Target, a bacterial outer membrane lipoprotein-sorting protein: MFKFLILISTLSLTLTLVNGEEKQKLTGLDIIKKVDEANNGFKDTVSEVDMELKNRHGKVSTRSMKVKTLEVENDGDKALIIFNRPRDIKGTAFLGISHKVKQDDQWLYLPALKRVKRISSKNKSGPFLGSEFSYEDISSQEVEKYTKYKLIKEEKLNGNDMYVISSVPVDKNSGYSKQIAWVHKTEFRVERIHFYDRKKVHFKTLNNLEYKKYENKFWRPGIMHMVNLINGKETKLFWRNYKFFNDFKDRNFDKNALKRAK

Starting nanobody (VHH): QVQLVESGGGLVQPGGSLRLSCAASRSILYAVLIGWYRQAPGKERESVASHLLYLEKKYADSVKGRFTISRDNAKNTVYLQMNSLKPEDTAVYYCTTLYSSDGERSWGQGTQVTVSS

Computed backbone of the complex, before any changes:
């Protein structure tokens, strides 16, 4: 799995008890926990991804990468991203080790410099390789990484019933003041996210499209489309050839593996 | 190989500003490094500003707060905005890029900046 955004939680049920029937209402936290549960047990994946960048004038450029992920018991996911086209970026690789509580660890291997560069916390809001996805966006989105989960409304999106949930990042280095997510009511997959910058402006929108269900459980989008409303740029990720259960190990996701990535 | 052509240099009074441009013959979108160096007469070439693959920008201590490196990927152009110029900024300024597929940096021919009364 690539969990671009699964949100973190705590608490709380409020029960109103009077001379009538008990009424139980799902909280924003309850719903995000169901999103998390829908993805539990994926173990590992590999997929091929085409990244399409579109500038404000409509000019498009494309690069190709391979994405591997590993589910870690009781913590965040590990991810390895390896660029293979075009030649200008070939061999550039990214390693992310996400955590539920402590800071994520992220590194970029730059073959032209033969060096591994750690991504500092102040750079996590910056663009991932010139795209409209940030380094923060490409890490696994653990329930614990957000607070103030609130179910703000329910509405239809593309003909489907959705929960609409707001949340606030816990990390003070986050590039976002809040996020609003559209969660499918029965499948518990995230279909849209509005991102608000530190000035509280809705500045970009993610749409997850062309979902497919793998291994009878795991939903994955075929297309992730990020649109930046301020600069007019767009990024699409086209996900193909998902394979689950590859028996990947922790050693496939360390700094040595990053340097050996081709 | 990429060709780099600097422009925007010239004569300017102390306290003035200039914007240098560096036109690249090839897309700079995935240049691993973009940067500016300078060389004053009788001195070694020194780094002024660099930007590593959209990560943190770095500046020489002597120019921090006065110079800003930037880029326009659509125009394949790298910029150096130079404010509050001082006589000691007088030098030939060189643009540089590095790509993953190349083993070496590419360099422009340079543009002269002269700061004097």

The site ran from a target loop, R87 to K90, across a largely hydrophobic surface that included L110, A112, L113, L129 and Y135. The nanobody's CDR3 lay along that loop and against target A112 and L113, CDR2 covered much of the hydrophobic surface, and CDR1 reached both areas. Residues are numbered sequentially along each chain, not by an antibody scheme. All structures and binding outcomes described here were computed, and none was measured.

## Step 1: S100Y

S100Y, in CDR3, ranked far worse than the starting design, which remained the parent, the best design so far. The serine had hydrogen-bonded backbone to backbone with target D88, rested against I89 and bonded to the backbone of K90. The variant could not be placed reliably on the target, which suggested that a large aromatic ring did not fit so close to the loop.

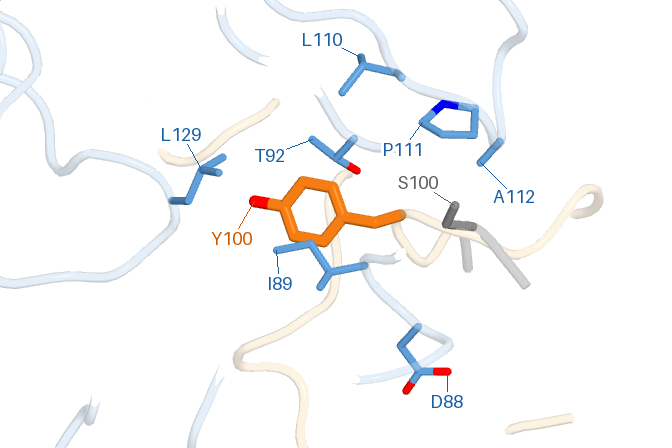
S100Y near target D88, I89, T92 and P111, with the old side chain in gray, the new one in orange and target residues in blue. Each close-up shows one of several predicted models, with close polar atoms joined by dashes; the text follows the consensus of the predictions, so the two can differ.

## Step 2: Y99H

The CDR3 replacement Y99H was predicted to bind more weakly and was dropped. The tyrosine had lain against target D88, whereas histidine gave no dependable binding arrangement. Its smaller, more polar ring may have supported this edge of the interface less well.

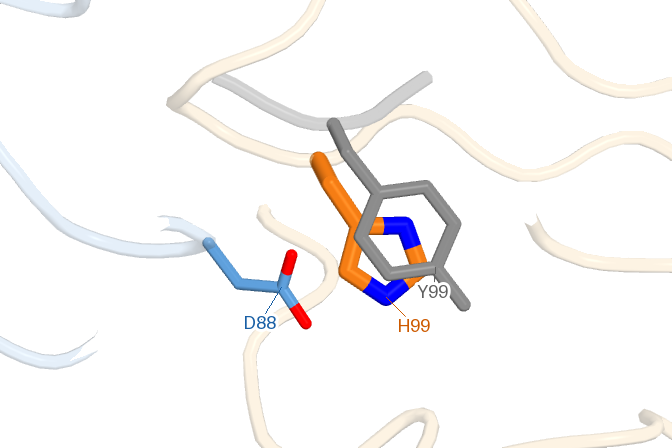
Y99H beside target D88.

## Step 3: D102S

D102S left the ranking about the same, so the parent was retained. Aspartate and serine alike only grazed target A112, consistent with a peripheral CDR3 position where the negative charge mattered little.

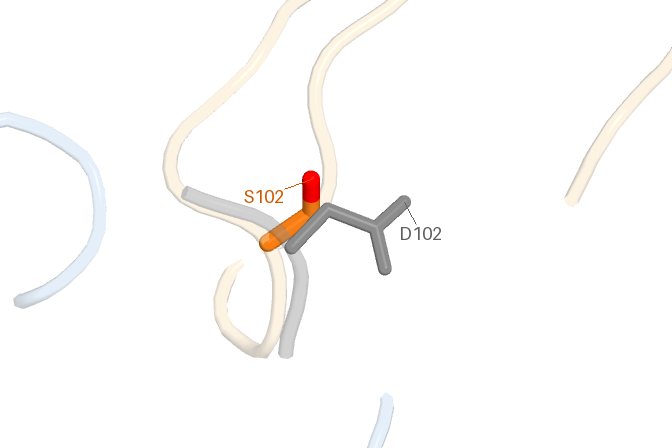
D102S, with no target residue near enough to be drawn.

## Step 4: L53A

With L53A in CDR2, the design ranked better and became the parent. The leucine had pressed against target L110 and L129. The alanine instead made a backbone hydrogen bond to target Y135, and binder L55 gained a contact with target N123. Trimming a hydrophobic side chain often costs packing, but here it may have let CDR2 settle more favorably.

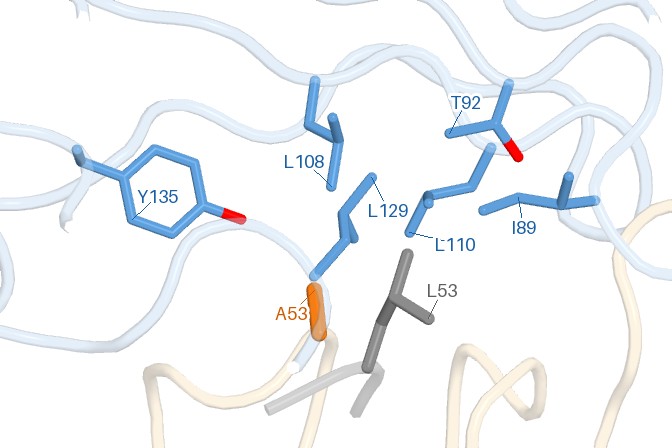
L53A among target L108, L110, L129 and Y135.

## Step 5: L98Y

L98Y was predicted to bind far more weakly than the new parent and was discarded. This CDR3 leucine had met target A112 and L113, a nonpolar helical patch well suited to an aliphatic side chain. Tyrosine yielded no trustworthy pose, so excess bulk or a poorly placed hydroxyl could only be inferred as the cause.

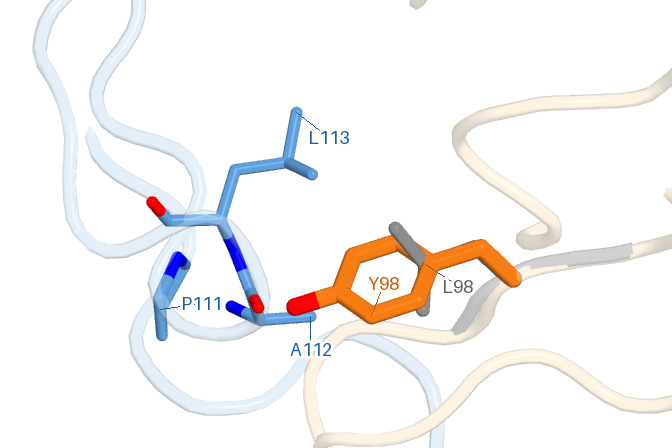
L98Y laid onto the parent's pose, beside target P111, A112 and L113.

## Step 6: Y99E

Y99E ranked far worse, and the parent stood. Without the ring that had rested on target D88, the nanobody's position became uncertain. Glutamate would have put a negative charge beside that aspartate, and repulsion might explain why the loss exceeded that with histidine.

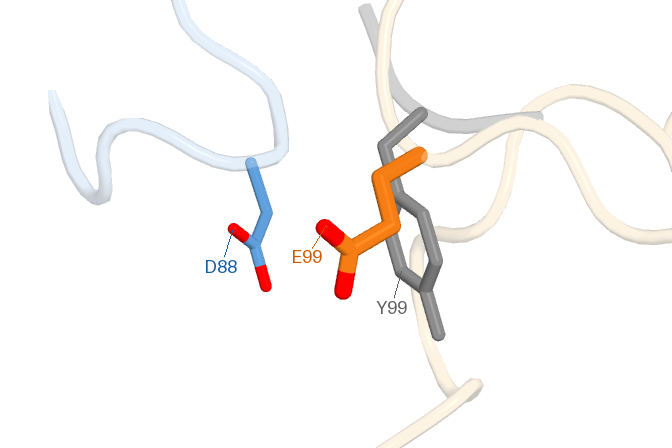
Y99E laid onto the parent's pose, next to target D88.

## Step 7: Y54L

Predicted binding was far weaker with Y54L, which was not kept. In the parent, this CDR2 tyrosine lay across target P127, L129 and G130. A flat ring can sit closely on proline and on the exposed backbone at a glycine. Leucine produced no reliable complex, suggesting that hydrophobic character alone was insufficient.

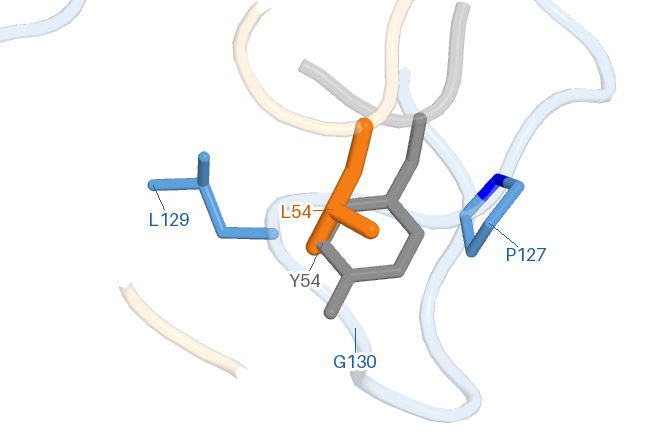
Y54L against target P127, L129 and G130.

## Step 8: Y54T

Y54T ranked far worse too, leaving the parent unchanged. Threonine offered a hydroxyl but was too short to cover the same stretch of target P127, L129 and G130, and again no clear pose emerged. Together, the two replacements pointed to the tyrosine's broad ring as the likely requirement.

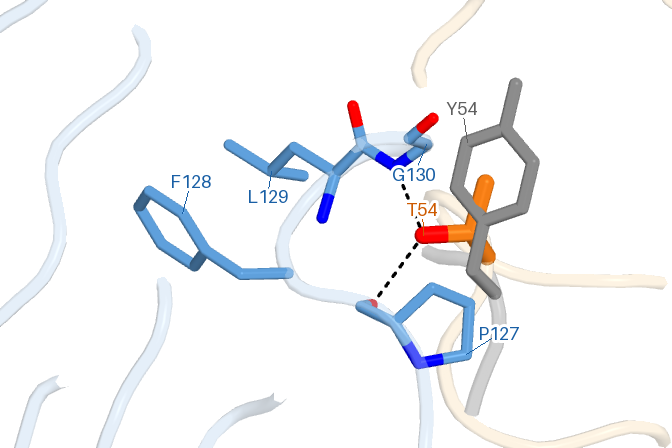
Y54T near target P127, F128, L129 and G130.

## Step 9: E56D

E56D, in CDR2, was predicted to bind more tightly and was carried forward with L53A. Glutamate had only brushed target N123, while aspartate hydrogen-bonded to it and formed a salt bridge with target K117. Since the charge was unchanged, the gain probably came from geometry, with a side chain one carbon shorter placing the carboxylate better.

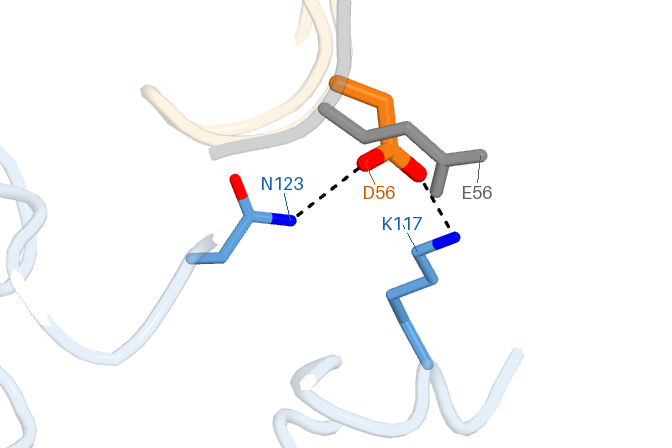
E56D with target K117 and N123.

## Step 10: L55S

The L55S variant ranked worse and was set aside. The CDR2 leucine had contacted target I119, N123 and Y135, and serine kept only I119 and Y135. Elsewhere, binder A53 gained a backbone hydrogen bond to target Y135 and binder Y54 a contact with target P127, but binder S100 lost its bond to the target K90 backbone. The gains apparently did not offset that loss and the smaller nonpolar surface at position 55.

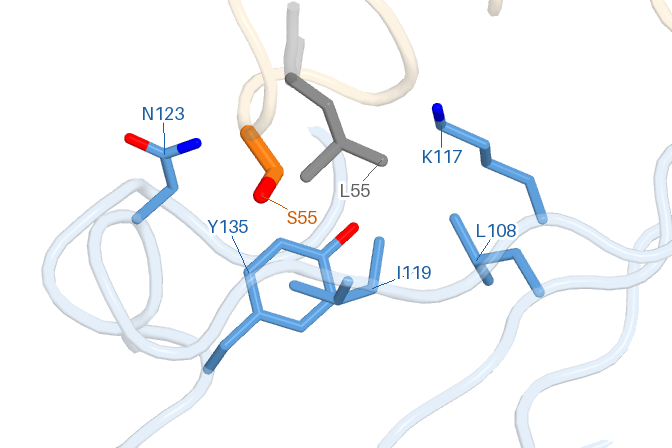
L55S among target K117, I119, N123 and Y135.

## Step 11: S100V

S100V was predicted to bind far more weakly, so serine stayed. No reliable pose remained to show the parent's contacts with target D88, I89 and K90. Valine is only modestly larger than serine, but it branches next to the backbone and its side chain cannot form hydrogen bonds. Either feature could have disturbed the close pairing with the target loop.

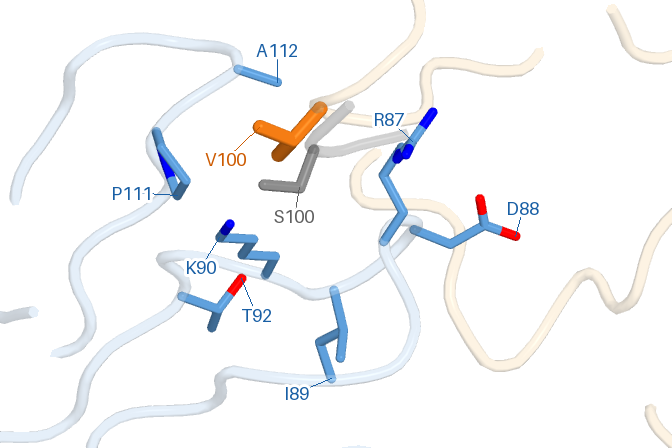
S100V laid onto the parent's pose, near target D88, I89, K90 and T92.

## Step 12: Y99I

Y99I ranked worse and was not adopted. Isoleucine still touched target D88, and new contacts joined binder V32 to target L113 and binder S101 to target D88. However, binder S100 lost its hydrogen bonds to target D88 and K90 and its packing against I89. The tyrosine may therefore have helped hold its neighbor in position, a role that would also fit the histidine and glutamate results.

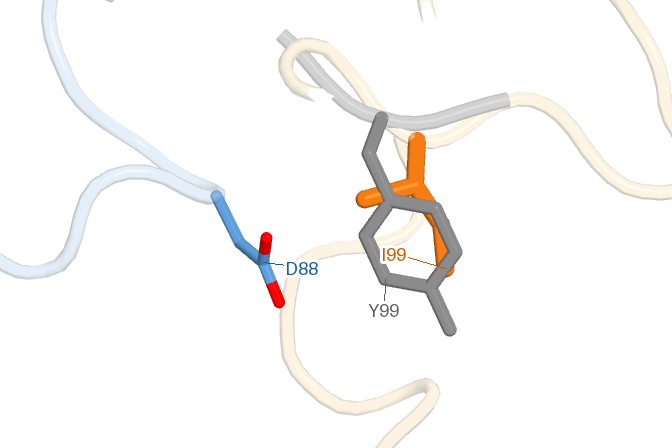
Y99I next to target D88.

## Step 13: S100N

S100N ranked better and joined L53A and E56D in the parent. Asparagine preserved the backbone pairing with target D88, the contact with I89 and the bond to the K90 backbone. It added hydrogen bonds to target T92 and the backbones of I89 and A112, plus packing against P111, although binder framework residue A74 lost contact with target N55.

An amide can both donate and accept hydrogen bonds. Set beside tyrosine and valine, the result suggested a pocket with room for a little more than serine, provided the side chain could satisfy its polar groups.

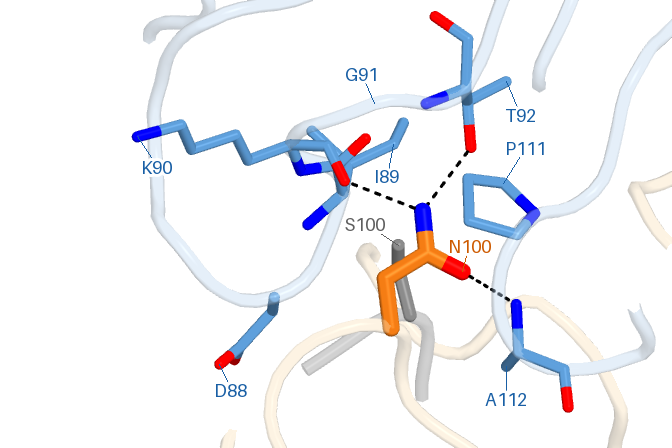
S100N surrounded by target D88, I89, K90, T92, P111 and A112.

## Step 14: R26T

R26T, in CDR1, weakened predicted binding and was dropped. Arginine had formed a salt bridge with target D88, whereas threonine made no lasting contact with the target. The shorter, neutral side chain presumably lacked both the reach and the charge to engage that aspartate.

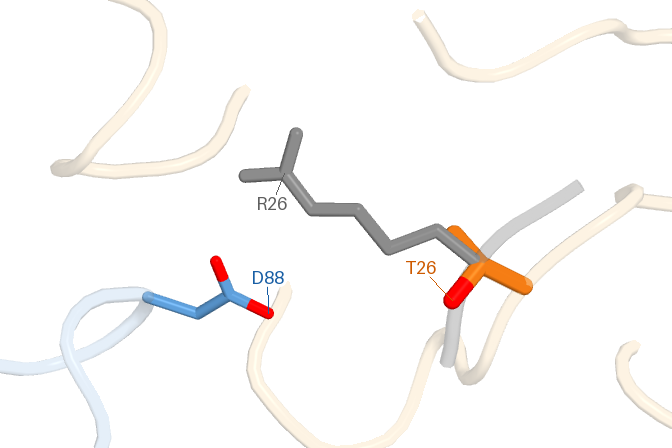
R26T and target D88.

## Step 15: K58N

The K58N variant was predicted to bind more tightly and became the parent. Neither lysine nor asparagine at this CDR2 position touched the target consistently, so the contacts did not explain the gain.

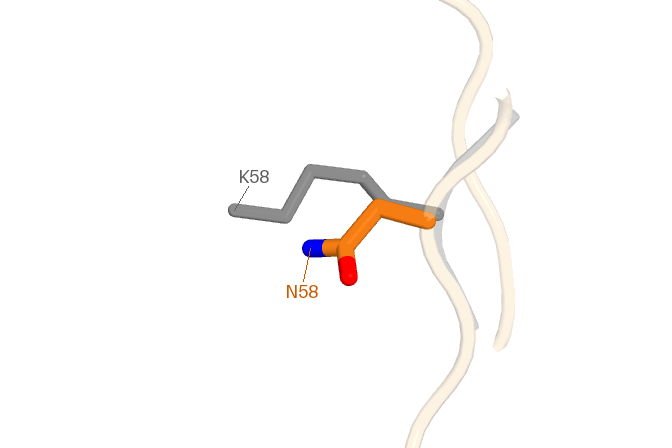
K58N, with no target residue close enough to appear.

## Step 16: S101G

S101G ranked worse, and the parent was kept. The CDR3 serine had leaned on target R87 and hydrogen-bonded to D88, while glycine made only a backbone hydrogen bond to R87. Binder D56 regained its salt bridge with target K117, absent in this parent, but binder D102 came close to the like-charged target D88. The lost serine contacts, that repulsion and glycine's flexibility could each have contributed.

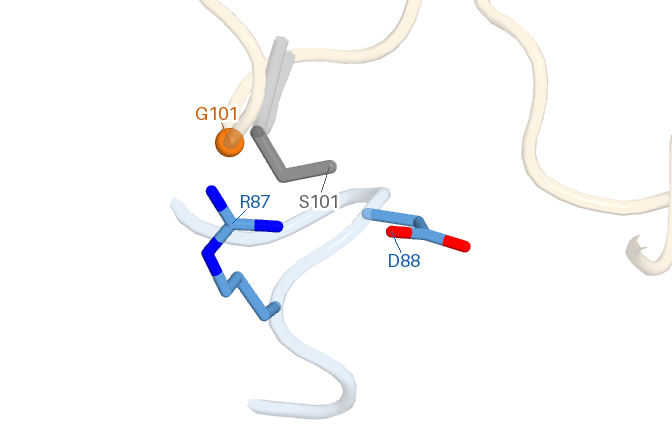
S101G beside target R87 and D88.

## The resulting design

The best design was L53A+E56D+S100N+K58N: QVQLVESGGGLVQPGGSLRLSCAASRSILYAVLIGWYRQAPGKERESVASHLAYLDKNYADSVKGRFTISRDNAKNTVYLQMNSLKPEDTAVYYCTTLYNSDGERSWGQGTQVTVSS

It ranked far better than the starting nanobody, although its interface was predicted with only moderate confidence. Some contacts had shifted along the way. Binder A53 now rested on target L110 without the bond to Y135, and binder D56 held its hydrogen bond to target N123 but not the K117 salt bridge. In the framework, A74 again touched target N55, and binder D72 formed a salt bridge with target R56.

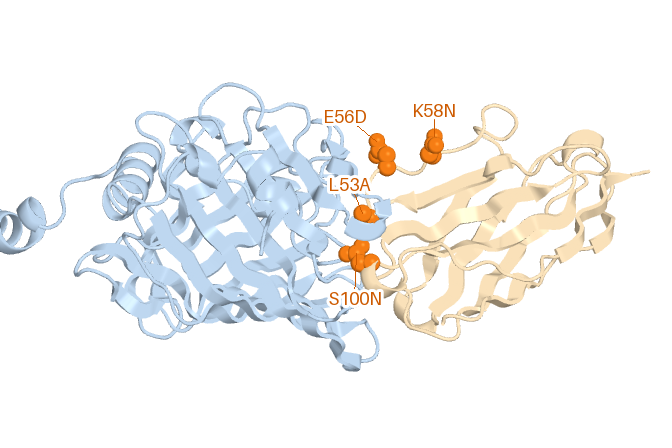
The whole final complex, with the target in pale blue, the binder in pale orange and the side chains that differ from the start as orange spheres.

## What this target wants from a binder

Around target D88, the predictions favored a closely fitted polar network. That meant positively charged R26, tyrosine at binder position 99, a compact hydrogen-bonding side chain at 100, with asparagine preferred to serine, and serine over glycine at 101.

On the hydrophobic surface, they favored an aliphatic binder L98 against target A112 and L113, an aromatic binder Y54 over target L129 and G130, and binder L55 against target I119 and Y135. Shorter side chains did better at binder positions 53 and 56, as alanine and aspartate. Binder N58 was favored without a visible reason, and serine at 102 made little difference. Binder L29, Y30, V32 and L52 also contacted the target but were never varied.

The predictions argued most strongly against tyrosine or valine at binder position 100, tyrosine at 98, an acidic residue at 99 beside target D88, and loss of the aromatic ring at binder position 54.